Recognition of rat RGS18 by a nanobody

A protein surface rich in charged and polar side chains is already well served by water, and a binder must repay the cost of every water molecule it displaces. The site considered here, on the RGS domain of rat regulator of G-protein signaling 18 (RGS18), posed that problem. Its helices and loops mixed glutamates, aspartates and lysines with a few nonpolar residues, so a partner had to match both an irregular shape and an uneven pattern of charge.

Target sequence: SFDKLLSHRDGVDAFTRFLKTEFSEENIEFWVACEDFKKCTEPQQLILKAKSIYEKFIKNDAPKEVNLDFHTKEVITKSIAQPTLHSFDAAQSRVCQLMEHDSYKRFLKSEIYLHLI

Starting nanobody sequence: QVQLQESGGGLVQPGGSLRLSCAASGFFSKDIPSSWVRQAPGEGREWVSYIRRREDETYYADSVKGRFTIARDNVKNTLYLLMDSLKSDDTAVYYCARKFRELLPDGGRRFFVVWGQGTQVTVSS

Computed backbone of the complex, before any changes:
Amino acid sequence: SFDKLLSHRDGVDAFTRFLKTEFSEENIEFWVACEDFKKCTEPQQLILKAKSIYEKFIKNDAPKEVNLDFHTKEVITKSIAQPTLHSFDAAQSRVCQLMEHDSYKRFLKSEIYLHLI
Amino acid sequence: QVQLQESGGGLVQPGGSLRLSCAASGFFSKDIPSSWVRQAPGEGREWVSYIRRREDETYYADSVKGRFTIARDNVKNTLYLLMDSLKSDDTAVYYCARKFRELLPDGGRRFFVVWGQGTQVTVSS
Repeated sequence: SFDKLLSHRDGVDAFTRFLKTEFSEENIEFWVACEDFKKCTEPQQLILKAKSIYEKFIKNDAPKEVNLDFHTKEVITKSIAQPTLHSFDAAQSRVCQLMEHDSYKRFLKSEIYLHLI
Repeated sequence: QVQLQESGGGLVQPGGSLRLSCAASGFFSKDIPSSWVRQAPGEGREWVSYIRRREDETYYADSVKGRFTIARDNVKNTLYLLMDSLKSDDTAVYYCARKFRELLPDGGRRFFVVWGQGTQVTVSS
């Protein structure tokens, strides 16, 4: 399953290599960054990590901008100064669904996946 | 609809040089993130080089670093790959891929990738 793939480092690495061939690696990189963000225990570090994720993946013309609807981006933008551990949950879920219902299905038929198993 | 056409491939001796071009038609945009990908016979696709929105944000696979240069001409809407010191291992079909951006009516953003048809590069003695 997709959840099982994402639970293994080798699985995430293989899927990342596959997404690079489709120019969509920002999706898995964003997902991983959000997982790492949720492990943060220091309030000042939380603010810095949230700003880093925003600058890299969320704001218009970010270097690794992910596909998000306006509402989701606006909520993040308004909350970025005082983030919580949940600040990116909606965006992460949306990006995860996009990967699961599209890229993941093609990955299962790829040489990269077939050599992994 | 957007179409990409590669050109500039051919047969070349080891140590030689080629310049590949990838012209875009049907959509005009600046600073389009773009890449070159190659596929050798019987192999999977290999990422070669990538240029982001800023011209100084270029990336190269280790196998080509120092020998290949990616460049983008926004006026001609064309992506280039300058290949020097070619080796037999560089033999492949080279594809360009460019990631276009579309603003949606709701204010959201959609990114989509267009692929070219490929151009053959053959390096042989």

All structures and outcomes described here were computed, not measured, and real binding may differ. Residues are numbered sequentially along each chain, not by an antibody convention, and CDR1 to CDR3 are the binder's hypervariable loops. Each variant was made from the best design up to that point, called the parent sequence, and was compared with it. The first parent was the starting nanobody, which could not be placed on the target with confidence.

(1) Against the parent sequence, the K99V variant lost on predicted affinity. The swap replaced a long, flexible, positively charged side chain at the start of the binder's CDR3 with a short, branched hydrocarbon. Neither design had a reliable position on the target, so the loss could not be traced to any contact. Lys99 was retained.

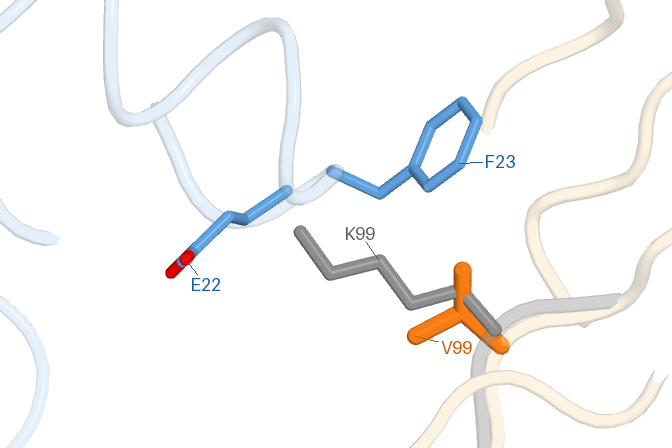
The K99V swap is shown near target Glu22 and Phe23, with the old binder laid onto the new pose, the old side chain gray, the new one orange and the target residues blue. Each close-up shows one of several predicted models, with close polar atoms joined by dashes; the text goes by what most predictions agree on, which may be fewer bonds.

(2) Once K99H and R109L were made, the binder was expected to grip the target more loosely than the parent sequence did. Both swaps lay in CDR3, and each removed a positive charge, leaving a mostly neutral imidazole in one place and an aliphatic group in the other. The binding geometry was uncertain before and after, and the effects of the two swaps could not be separated. Neither was carried forward.

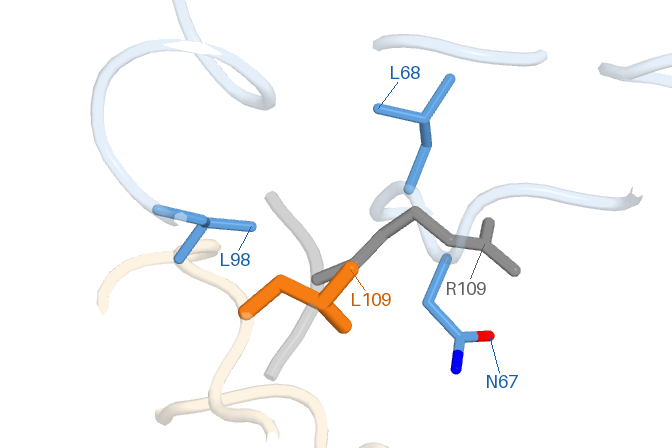
The R109L swap is shown with target Asn67, Leu68 and Leu98, with the old binder laid onto the new pose.

(3) Incorporating R53K and G108R was predicted to boost affinity. The model now gave a defined complex. In the binder's CDR3, the new Arg108 lay against target Leu68 and Asp69, while Lys53 in CDR2 only grazed target Asp61 and Ala62. Arginine offers a hydrocarbon stem and a charged tip where glycine has no side chain, a combination that plausibly suited a leucine next to an aspartate. Because the swaps came together, however, neither could be given the credit alone. Both entered the parent sequence.

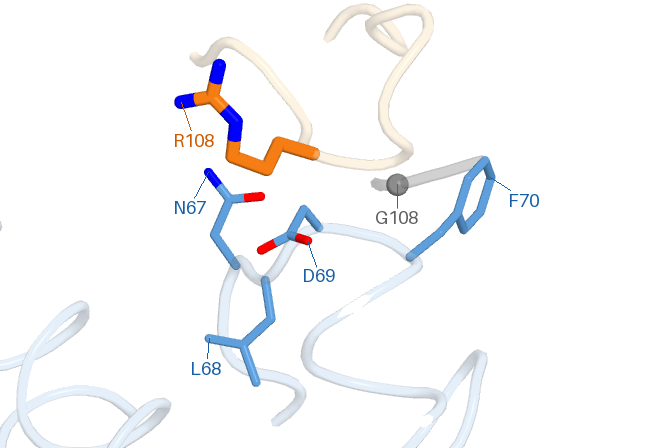
The G108R swap is shown beside target Asn67, Leu68, Asp69 and Phe70.

(4) The variant combining S35H and K99V fell behind the parent sequence on computed affinity. In the parent, both binder positions met target Phe23: Ser35 of CDR1 rested against it, and Lys99 lay alongside it while hydrogen bonding to the backbone of target Glu22 and Phe23. The variant could no longer be placed reliably. Valine cannot make those side-chain hydrogen bonds, and histidine may have crowded the phenylalanine, so either swap or both could have been responsible. The parent was unchanged.

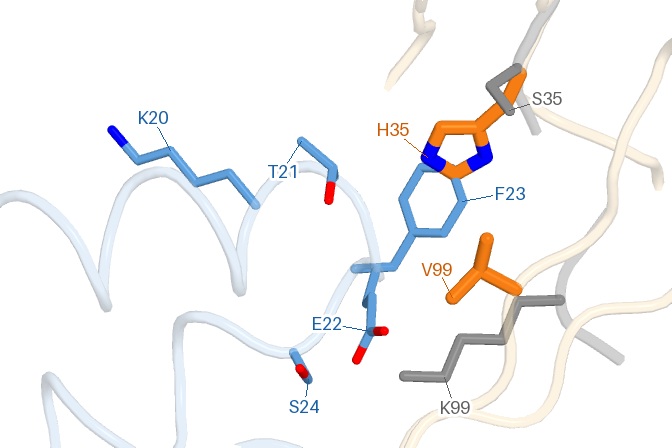
The K99V and S35H swaps are shown with target Lys20 through Ser24, with the variant laid onto the earlier design's pose.

(5) With R109F in place, the binder was predicted to hold the target more tightly than the parent sequence did. Arg109 in the binder's CDR3 had touched target Glu65 and Asn67, formed a salt bridge with Glu65 and donated a hydrogen bond to the backbone of target Val66. Phe109 kept only the hydrogen bond from its own backbone to Asn67, while elsewhere binder Lys53 settled against target Asp61. The local contacts did not explain the gain. One possibility was that the arginine's polar interactions had scarcely repaid the cost of stripping water from it and fixing its flexible chain. Phe109 joined the parent sequence.

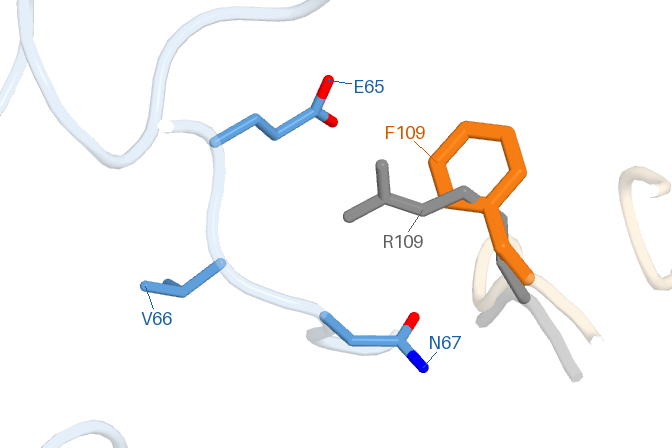
The R109F swap is shown with target Glu65, Val66 and Asn67.

(6) Introducing R52F reduced the modelled affinity. Arg52, in the binder's CDR2, had lain against target Glu25 and formed salt bridges with Glu25 and Glu26, neighbours in a target helix. Phe52 still reached Glu25 and also met target Lys64, but a neutral ring could not pair with the carboxylates. The lost charge pairing was the likely cause, and Arg52 stayed. The same exchange of arginine for phenylalanine had thus given opposite results at two positions, although each arginine had been paired with glutamate.

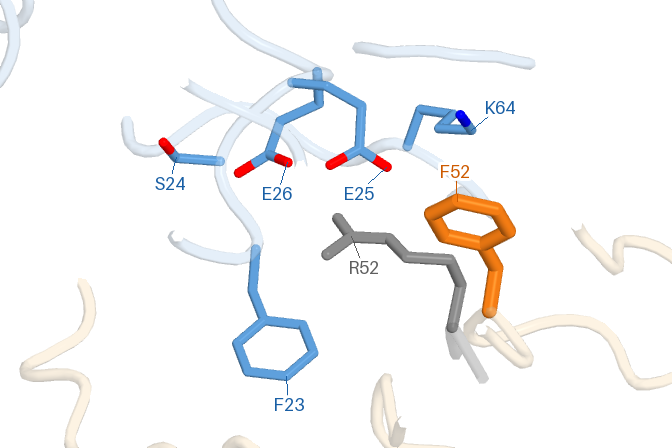
The R52F swap is shown among target Phe23, Ser24, Glu25, Glu26 and Lys64.

(7) Against the current parent sequence, the K99V variant lost heavily on predicted affinity. This time the swap was made alone in a binder whose contacts could be read. Binder Lys99 had flanked target Phe23 and hydrogen bonded to its backbone, and with valine there was no dependable complex. Lysine probably served in two ways, its methylene groups covering nonpolar surface and its amino group reaching a main-chain carbonyl. Valine had neither the length nor the donor, and it was discarded.

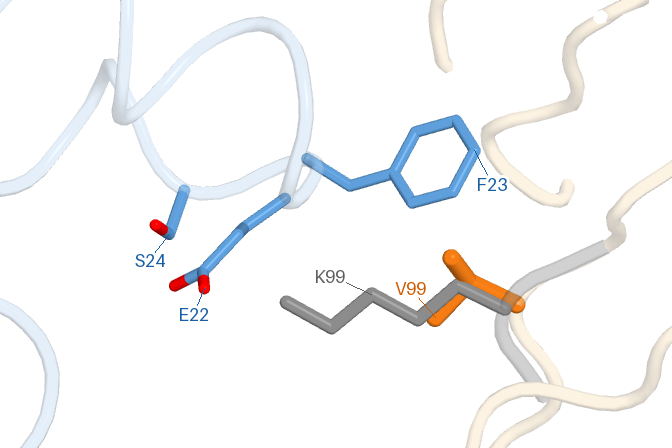
The K99V swap is shown with target Glu22, Phe23 and Ser24, with the variant laid onto the earlier design's pose.

(8) Once S34D was made, the binder's expected grip was looser than that of the parent sequence. Serine and aspartate alike made only glancing contact with target Phe23 from this CDR1 position, and the differences appeared elsewhere. Binder Tyr59 gained contact with target Lys20, and binder Phe109 with target Glu65 and Asn67, but binder Lys53 lost both its close contact and its salt bridge with target Asp61. The added carboxylate seemed to have shifted the interface without finding a partner of its own. Ser34 was kept.

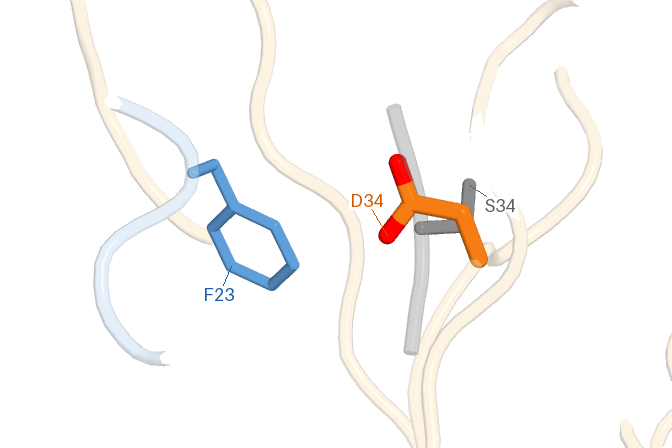
The S34D swap is shown with target Phe23.

(9) Incorporating S35F was predicted to reduce affinity sharply. The small Ser35 of the binder had sat directly against target Phe23, and with phenylalanine in its place the model found no convincing arrangement of the two proteins. Aromatic rings often associate favorably, but only where there is room for both. The likeliest reading was that the new ring claimed space needed by the target's own, which would also fit the earlier variant containing His35. The swap was not adopted.

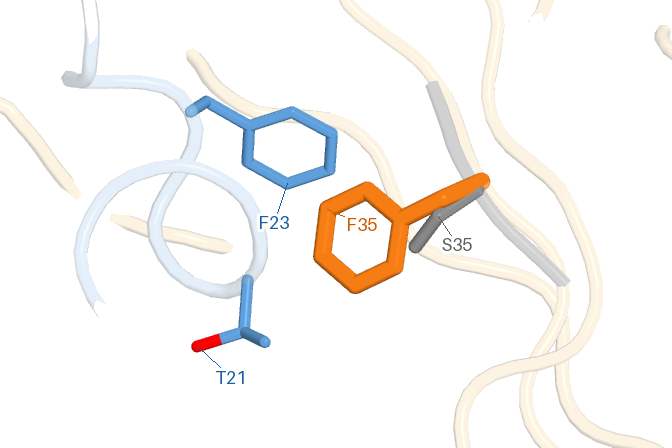
The S35F swap is shown with target Thr21 and Phe23, with the variant laid onto the earlier design's pose.

(10) Against the parent sequence, the E57Y variant roughly tied on computed affinity. Glu57 in the binder's CDR2 had only brushed target Pro63 and Lys64, whereas Tyr57 lay against both and reached target Lys56 as well. The broader contact brought no clear benefit, perhaps because it was offset by removing a negative charge from the neighbourhood of the target lysines. The parent sequence kept Glu57.

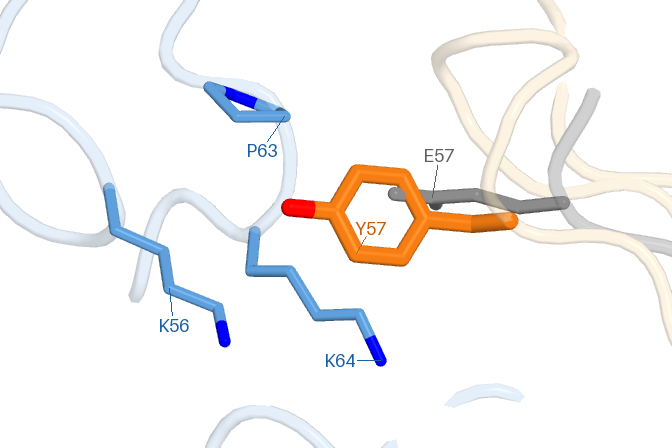
The E57Y swap is shown with target Lys56, Pro63 and Lys64.

(11) After the F111R swap, the binder was expected to hold the target less firmly than the parent sequence did. Phe111 in CDR3 had rested on target Asn67. Arg111 instead formed a salt bridge with target Glu26 and a hydrogen bond to the backbone of target Phe23. Around that phenylalanine, binder Ala97 gained contact and binder Pro33 lost it, while binder Phe109 came against target Glu65 and Asn67. The new polar bonds apparently did not make up for the lost ring and the cost of desolvating a guanidinium group. Phe111 remained.

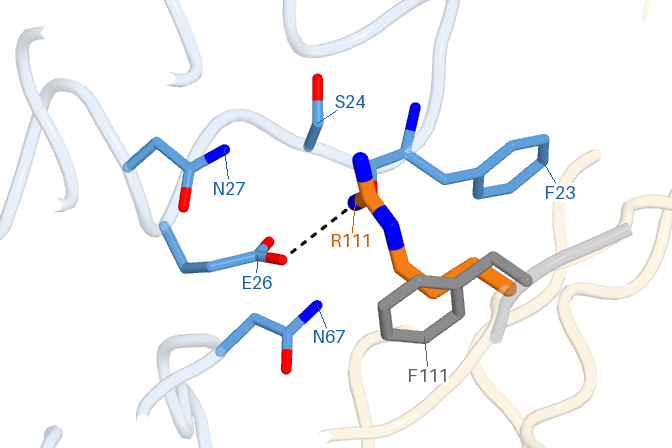
The F111R swap is shown with target Phe23, Ser24, Glu26, Asn27 and Asn67.

(12) Combining K99Y with F111I lowered the predicted affinity. Binder Lys99 and Phe111 had engaged target Phe23 and Asn67 respectively, but neither replacement kept a consistent contact with the target. Binder Ser35 also drew away from target Phe23, binder Arg52 no longer lay against target Glu25, and the salt bridge from binder Lys53 to target Asp61 was lost. New contacts from binder Tyr50 to target Phe23, and from binder Phe109 to target Glu65 and Asn67, evidently did not compensate. The loss could not be divided between the swaps, and both were dropped.

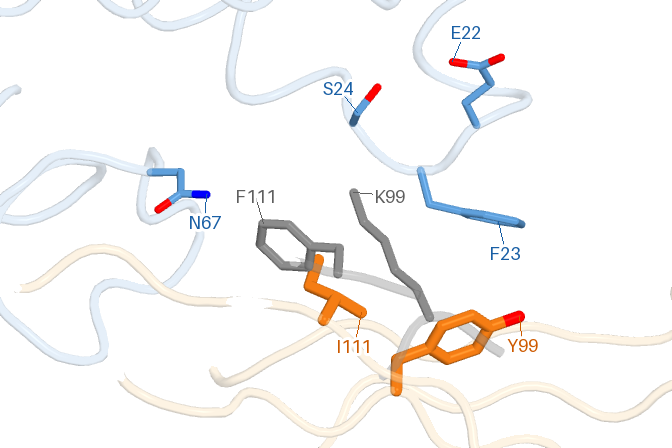
The K99Y and F111I swaps are shown with target Glu22, Phe23, Ser24 and Asn67.

(13) The variant carrying F109Q and F111T lost to the parent sequence on modelled affinity by a wide margin. Both binder phenylalanines had engaged target Asn67, Phe109 through a backbone hydrogen bond and Phe111 by lying against it. With polar side chains at both positions, the binder had no well-defined place on the target. The rings may have helped hold CDR3 in a suitable shape, although this variant could not show which mattered more. The parent stood.

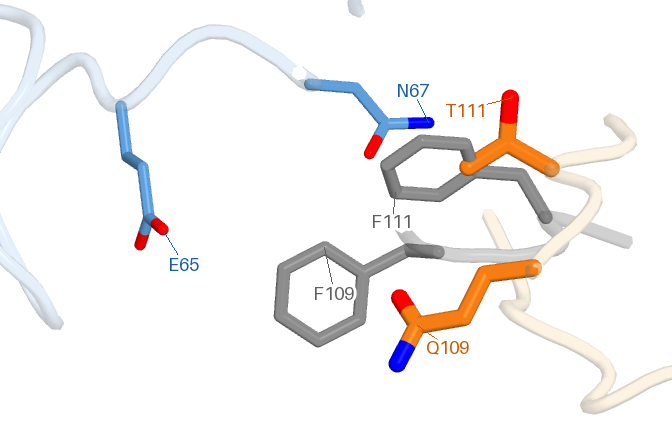
The F109Q and F111T swaps are shown with target Glu65 and Asn67.

(14) Once F109L was made, the binder was predicted to grip the target far more loosely than the parent sequence did. Leucine could in principle have made the same backbone hydrogen bond to target Asn67, yet the complex became uncertain, so the contacts did not account for the result. Hydrophobicity alone was evidently not enough. Arginine and phenylalanine, which had each supported a defined complex here, both end in a flat group, and that shape may have helped to organize the loop. Phe109 was retained.

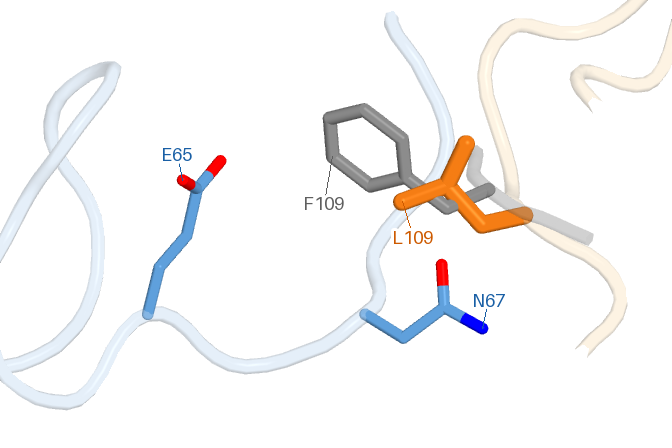
The F109L swap is shown with target Glu65 and Asn67.

(15) Incorporating G107V greatly reduced the computed affinity. Gly107 in the binder's CDR3 had only skimmed target Leu68, Asp69 and Phe70, yet the valine variant could not be positioned with any assurance. Glycine allows close approach and backbone angles that a branched residue resists. Valine may therefore have collided with the target loop or distorted the binder's own, and Gly107 was kept.

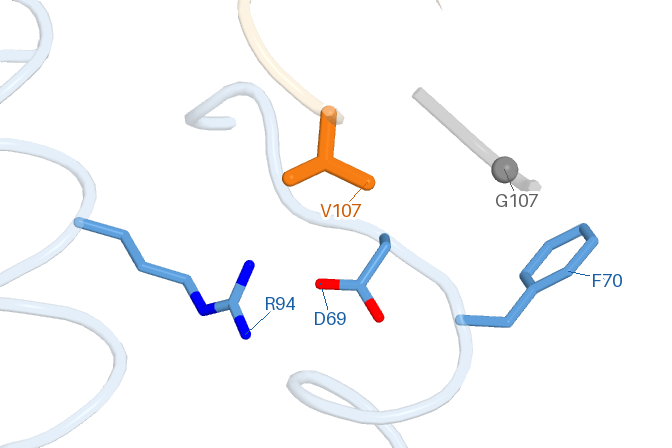
The G107V swap is shown with target Asp69, Phe70 and Arg94, with the variant laid onto the earlier design's pose.

(16) Against the parent sequence, the Y50Q variant won on predicted affinity by a wide margin. Tyr50 in the binder's CDR2 had leaned on target Lys20, whereas Gln50 lay against target Phe23 and hydrogen bonded to target Glu25. Trp47 of the binder's framework took over the contact with Lys20. Binder Arg52 came to rest against target Lys64 in place of Glu25, and binder Glu57 replaced binder Arg54 beside target Pro63. The slimmer, more flexible glutamine probably let the surfaces fit more closely while offering an amide donor to the carboxylate. Gln50 entered the parent sequence.

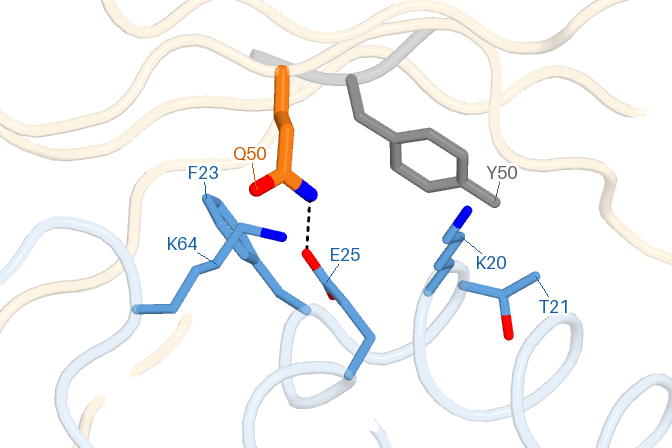
The Y50Q swap is shown with target Lys20, Thr21, Phe23, Glu25 and Lys64.

(17) With S35E in place, the binder's expected grip was much looser than that of the parent sequence. Binder Ser35 had again adjoined target Phe23, and the variant yielded no trustworthy complex. Glutamate would have brought bulk and a negative charge next to that ring, with target Glu25 nearby. Since variants with histidine or phenylalanine here had also lost, size was the simplest common explanation, with charge a possible further penalty. Ser35 was retained.

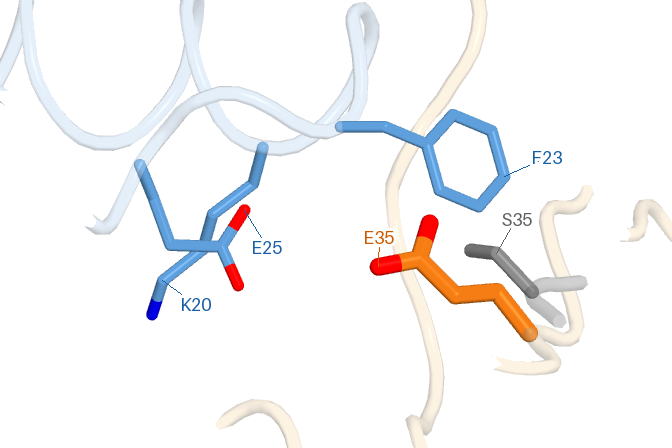
The S35E swap is shown with target Lys20, Phe23 and Glu25, with the variant laid onto the earlier design's pose.

The best design overall was variant 16, which carried Y50Q, R53K, G108R and R109F. It was predicted to bind far better than the starting nanobody, although its interface was modelled with only moderate confidence.

Final nanobody sequence: QVQLQESGGGLVQPGGSLRLSCAASGFFSKDIPSSWVRQAPGEGREWVSQIRKREDETYYADSVKGRFTIARDNVKNTLYLLMDSLKSDDTAVYYCARKFRELLPDGRFRFFVVWGQGTQVTVSS

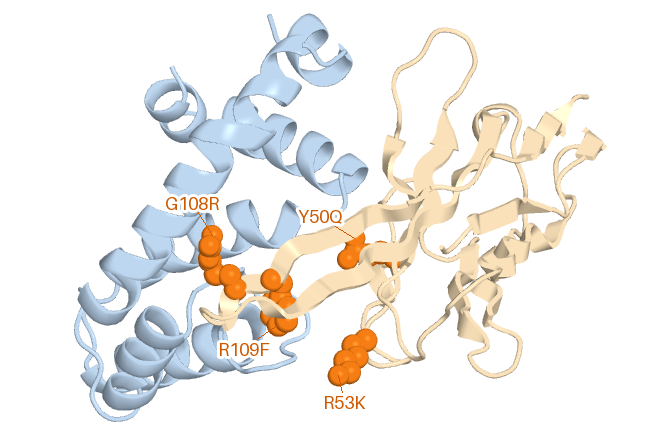
The whole final complex is shown with the target pale blue, the binder pale orange and the side chains that differ from the start as orange spheres.

The predictions favored a binder that surrounded target Phe23 without crowding it, using Pro33, Ser35, Gln50, Arg52 and Lys99. Within that group they preferred a small residue at position 35, a slender hydrogen-bond donor at 50 and a long, positively charged donor at 99. Positive binder side chains also answered the target's acids: Arg52 paired with Glu25 and Glu26, Lys99 with Glu26, Lys53 with Asp61, and Arg101, which was never varied, with Asp61 and Glu65. Along the target loop from Asn67 to Phe70, the favored CDR3 made backbone hydrogen bonds from Asp106 and Phe109, and had glycine at 107, phenylalanine at 109 and 111, and arginine at 108, the last tested only together with Lys53.

The predictions disfavored larger residues at binder positions 35 and 107, aspartate at 34, removal of Arg52 or Lys99, and every tested replacement of Phe109 or Phe111. Added contact at 57 and a new salt bridge from 111 brought no predicted gain, which suggested that a new interaction was worth only as much as it improved on the one it displaced.